The target was the Rop family plasmid primer RNA-binding protein from Salmonella.

Target sequence: MSEKRMAAGLRRSLSALKRKITGLAAEWGDTDYSVMAALSRICDSIDEADEQLRYVLEEKDLIRENDDI

Starting nanobody (VHH), numbered sequentially along the chain: QVQLVESGGGSVQAGGSLRLSCAASGNIGILSTMGWFRQGPGKEREGVASINIRLGRIYYTDSVKGRFTISQDNAKNTIYLQMNSLKPEDTAMYFCAGAFATLGRGLSPGEYSYWGRGTQVTVSS

None of these binders was made or tested, and all structures and binding effects are computed predictions.

The first design put G29Y into the binder's CDR1, and predicted binding stayed about the same. Glycine had formed a backbone hydrogen bond to target Y33, whereas tyrosine only grazed target A37. The ring found little to pack against, and the starting nanobody remained the working design.

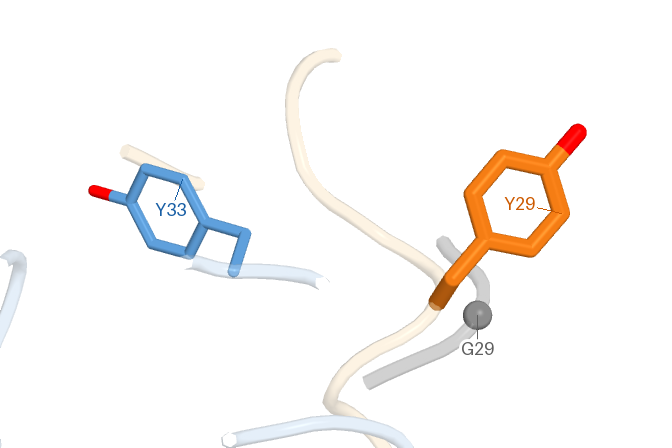
G29Y near target Y33, with the old side chain in gray, the new one in orange and target residues in blue. The close-ups each come from a single predicted structure, whose polar contacts are dashed; the text follows the consensus of the predictions, so the two can differ.

T102V, in CDR3, made no real difference to the modelled interaction and was not kept. Both threonine and valine hydrogen-bonded to target K18 through the backbone, so the threonine hydroxyl appeared dispensable.

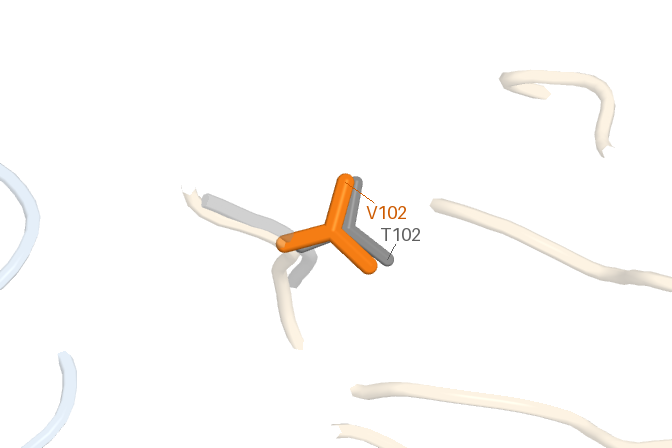
T102V, with no target residue close enough to be drawn.

With F100M in CDR3, predicted binding held level. Phenylalanine had packed against target T22, A25, M36, L39 and S40. Methionine lost T22 and M36 but kept the rest, along with a backbone hydrogen bond to S40. A flexible hydrophobic chain seemed adequate on this helical surface, but F100 stayed.

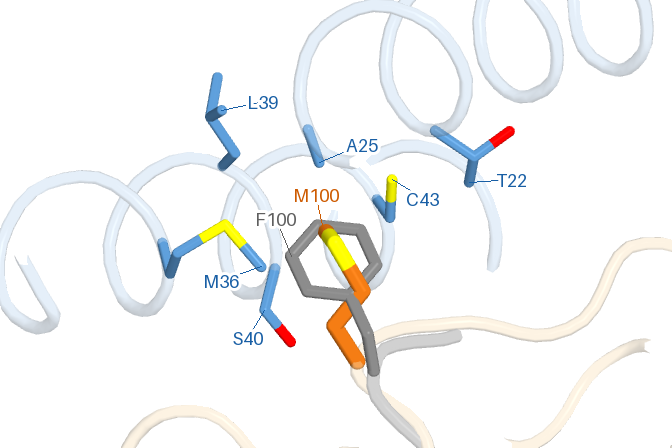
F100M among target T22, A25, M36, L39, S40 and C43.

The CDR3 edit L103F made the modelled interaction much stronger. Leucine had rested on target K18 and R19, whose long side chains offer nonpolar surface, and phenylalanine also reached I69 at the target's C-terminus. CDR2 shifted too: binder R57 gained a salt bridge to target D68, and binder Y59 a hydrogen bond to its backbone. The larger ring may have helped hold the target's tail against the binder. This became the working design.

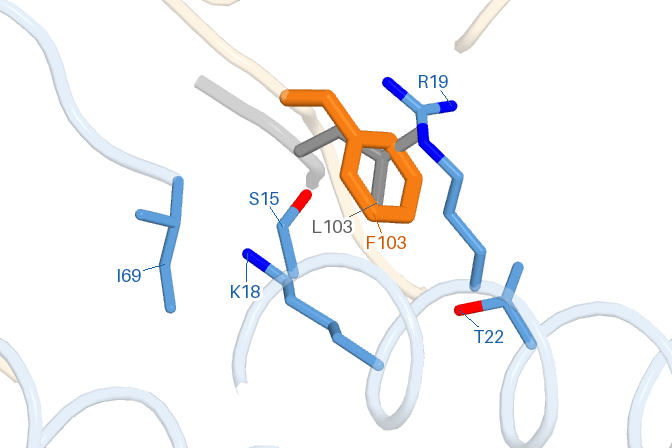
L103F with target S15, K18, R19, T22 and I69.

Predicted binding was stronger with S32T in CDR1. Serine had made no consistent contact, while threonine lightly touched target S40 and D44, and binder F100 gained packing on target I21. The added methyl group may have settled the neighbouring loops, though such light contacts do not fully explain the gain. T32 joined F103 in the working design.

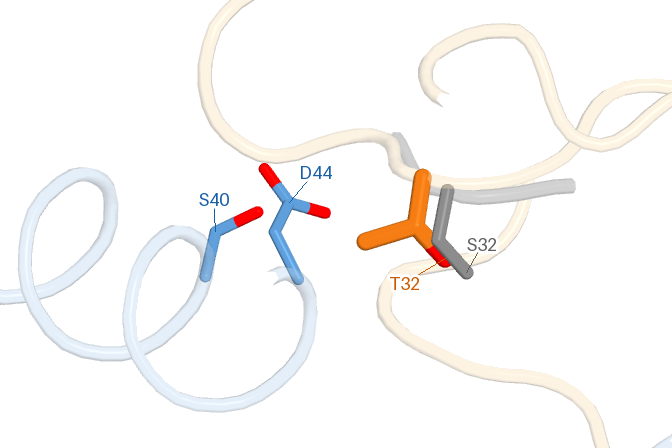
S32T beside target S40 and D44.

R57W, in CDR2, left predicted binding much weaker. Arginine had formed salt bridges with target E51 and D68, despite lying near the target's own R54. Tryptophan packed on target D47 and E51 but could not pair with their charges, which probably made it a poor match for this acidic patch. Binder I30 also lost its backbone hydrogen bond to target S40. R57 was retained.

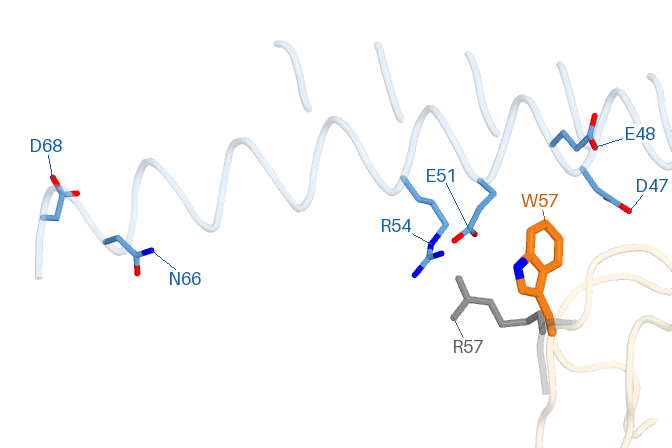
R57W with target D47, E48, E51, R54, N66 and D68.

After G104V in CDR3, the modelled interaction was far weaker. Glycine had made a backbone-to-backbone hydrogen bond with target D68. The valine design could not be placed on the target with confidence, so its contacts are unknown. A side chain branched right next to the backbone may have distorted the loop or crowded the tail. The edit was dropped.

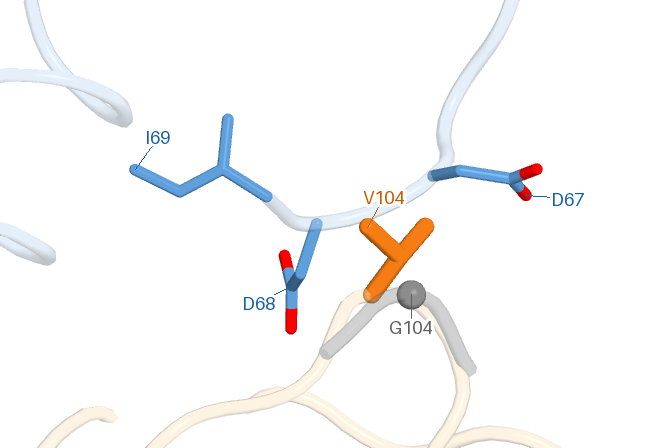
G104V laid onto the earlier design's pose, with target D67, D68 and I69.

F103L restored the original leucine, now alongside T32, and predicted binding became much weaker. Packing on target K18 and R19 survived, but the contact with I69 disappeared, as did the backbone hydrogen bond from binder I30 to target S40. This again suggested that the ring's reach to the tail mattered, and the working design kept F103.

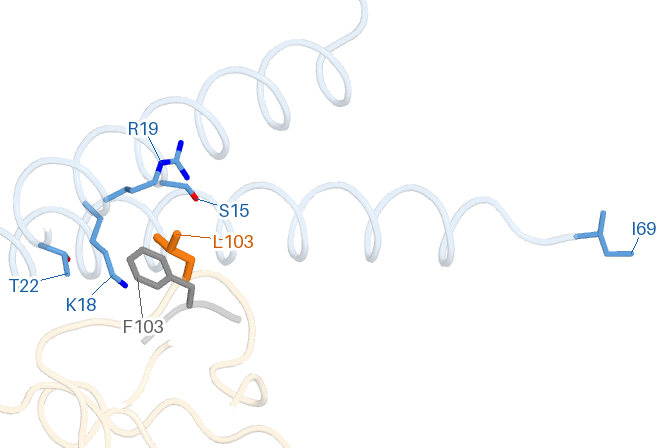
F103L with target S15, K18, R19, T22 and I69.

The modelled interaction grew stronger with N52R in CDR2. Asparagine had by then only brushed target D47. Arginine formed salt bridges with both D47 on the helix and D68 on the tail, which apparently outweighed its closeness to the positive target K18. In CDR1, G29 took over the backbone hydrogen bond to target S40 from I30, and T32 packed on that same serine. R52 entered the working design alongside T32 and F103.

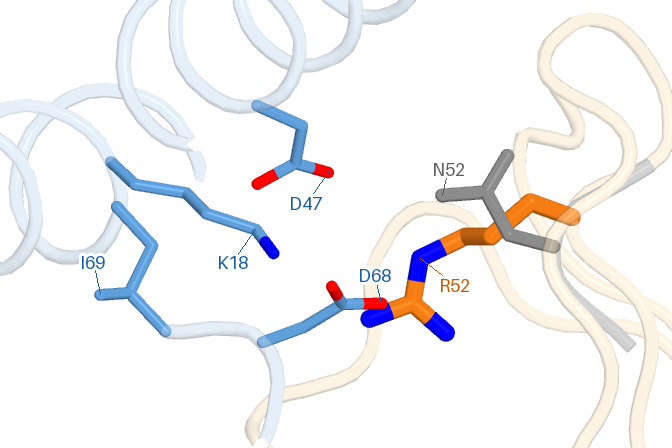
N52R among target K18, D47, D68 and I69.

L31N, in CDR1, left predicted binding essentially unchanged. Leucine had only skimmed target S40, and asparagine made no lasting contact. A salt bridge appeared between binder R105 and target D67 without evident benefit, and the edit was set aside.

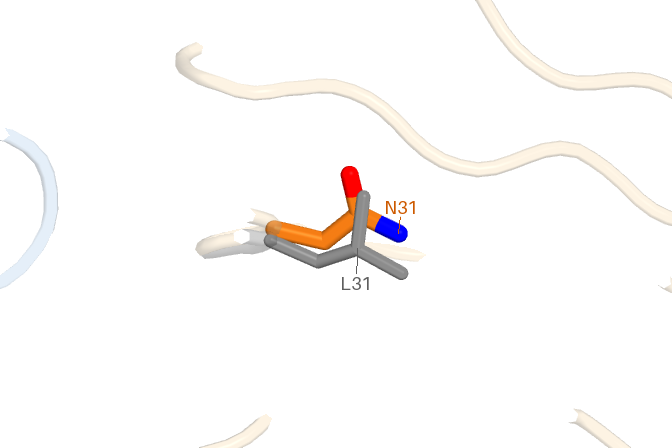
L31N, with no target residue near enough to be shown.

With G104N in CDR3, the modelled interaction was about as strong as before. Asparagine preserved glycine's backbone hydrogen bonds with target D68 and I69, so the position could accept a side chain. Asparagine adopts glycine-like backbone angles more readily than valine, which could explain the difference between them. G104 stayed.

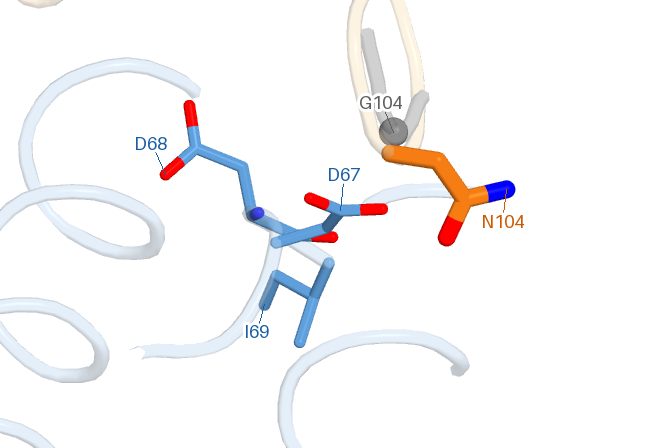
G104N next to target D67, D68 and I69.

Predicted binding hardly moved with A101N in CDR3. Alanine had made only glancing contact with target K18, T22 and C43, while asparagine hydrogen-bonded to K18 and T22 and packed on C43. The new bonds may merely have repaid the cost of removing water from the amide. The edit was not carried forward.

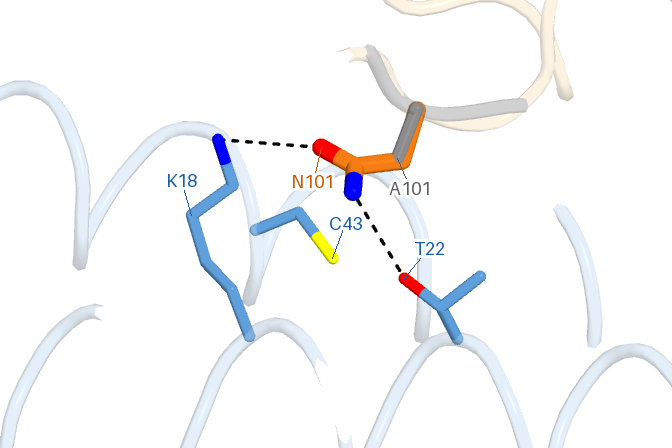
A101N with target K18, T22 and C43.

I30A, in CDR1, had little effect on the modelled interaction. Isoleucine had packed on target Y33 and M36, and alanine held only M36. The contact with Y33 seemed to contribute little, though the working design kept I30.

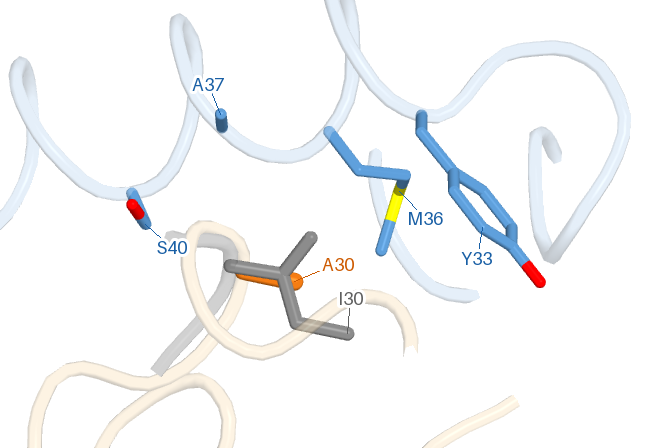
I30A near target Y33, M36, A37 and S40.

The CDR1 edit N27M gave much the same predicted binding and was not adopted. Methionine lay against target Y33 just as asparagine had, so the more hydrophobic chain found no new partner.

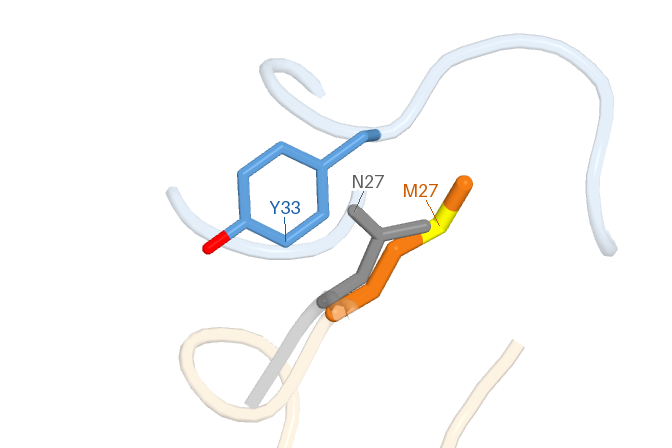
N27M beside target Y33.

L31H, in CDR1, made the modelled interaction neither stronger nor weaker. Histidine lost leucine's faint touch on target S40 and, like asparagine, made no stable contact of its own. The position appeared peripheral, and L31 remained.

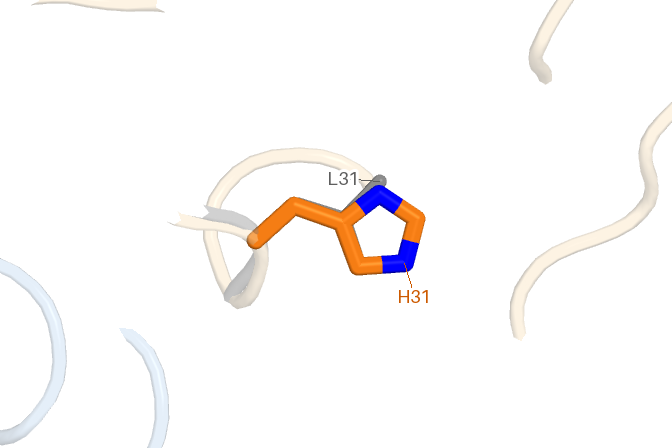
L31H, with no target residue within drawing distance.

When Y59G was made in CDR2, predicted binding stayed roughly level. Tyrosine had packed on target D68 and hydrogen-bonded to its side chain and backbone, and glycine did none of this. Binder R52 also traded its salt bridge with D68 for a hydrogen bond to the backbone of target I69. The contacts do not readily explain why these losses cost so little. Y59 was kept.

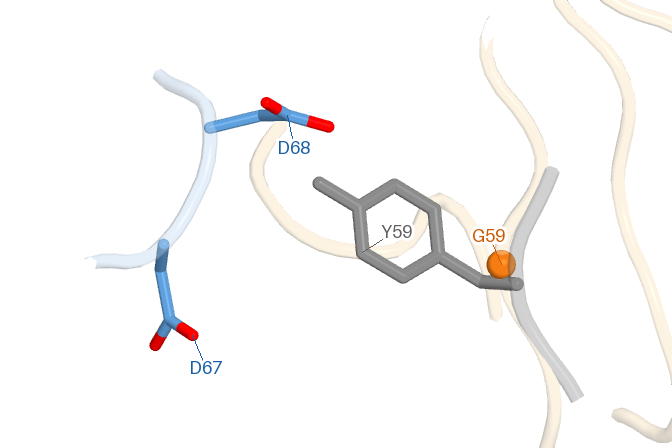
Y59G with target D67 and D68.

The best design overall carried L103F, S32T and N52R. Its predicted binding was much stronger than that of the starting nanobody, and its interface was modelled with confidence.

Final sequence: QVQLVESGGGSVQAGGSLRLSCAASGNIGILTTMGWFRQGPGKEREGVASIRIRLGRIYYTDSVKGRFTISQDNAKNTIYLQMNSLKPEDTAMYFCAGAFATFGRGLSPGEYSYWGRGTQVTVSS

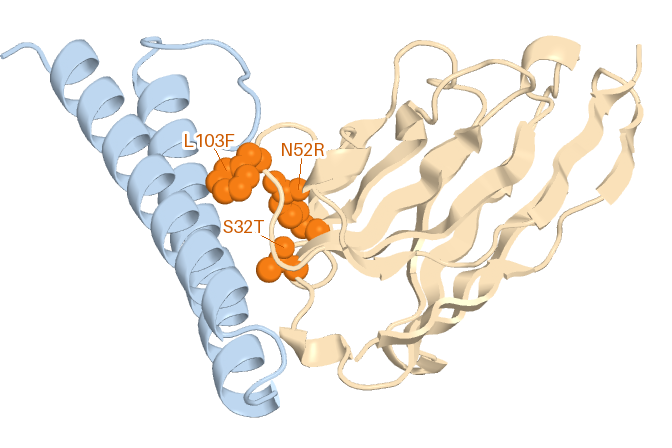
The final complex, with the target in pale blue, the binder in pale orange and side chains that differ from the start as orange spheres.

The predictions favored a binder that held the target's helices and acidic C-terminal tail together. At binder position 103 they preferred phenylalanine to leucine, with the ring spanning target K18, R19 and I69. In CDR2 they favored arginine at 52 and 57, facing the acidic patch around target D47, E51 and D68. Binder R54 also paired with target D44, although it was never varied. Threonine was better than serine at 32, near target S40, and either phenylalanine or methionine served at 100, against target A25, L39 and S40.

Binder position 104 bonded to the tail through its backbone and accepted glycine or asparagine. The edits tried at 27, 29, 30, 31, 59, 101 and 102 changed predicted binding little, even when they added or removed contacts. The predictions argued for avoiding valine at 104, tryptophan in place of the charged R57, and a return to leucine at 103.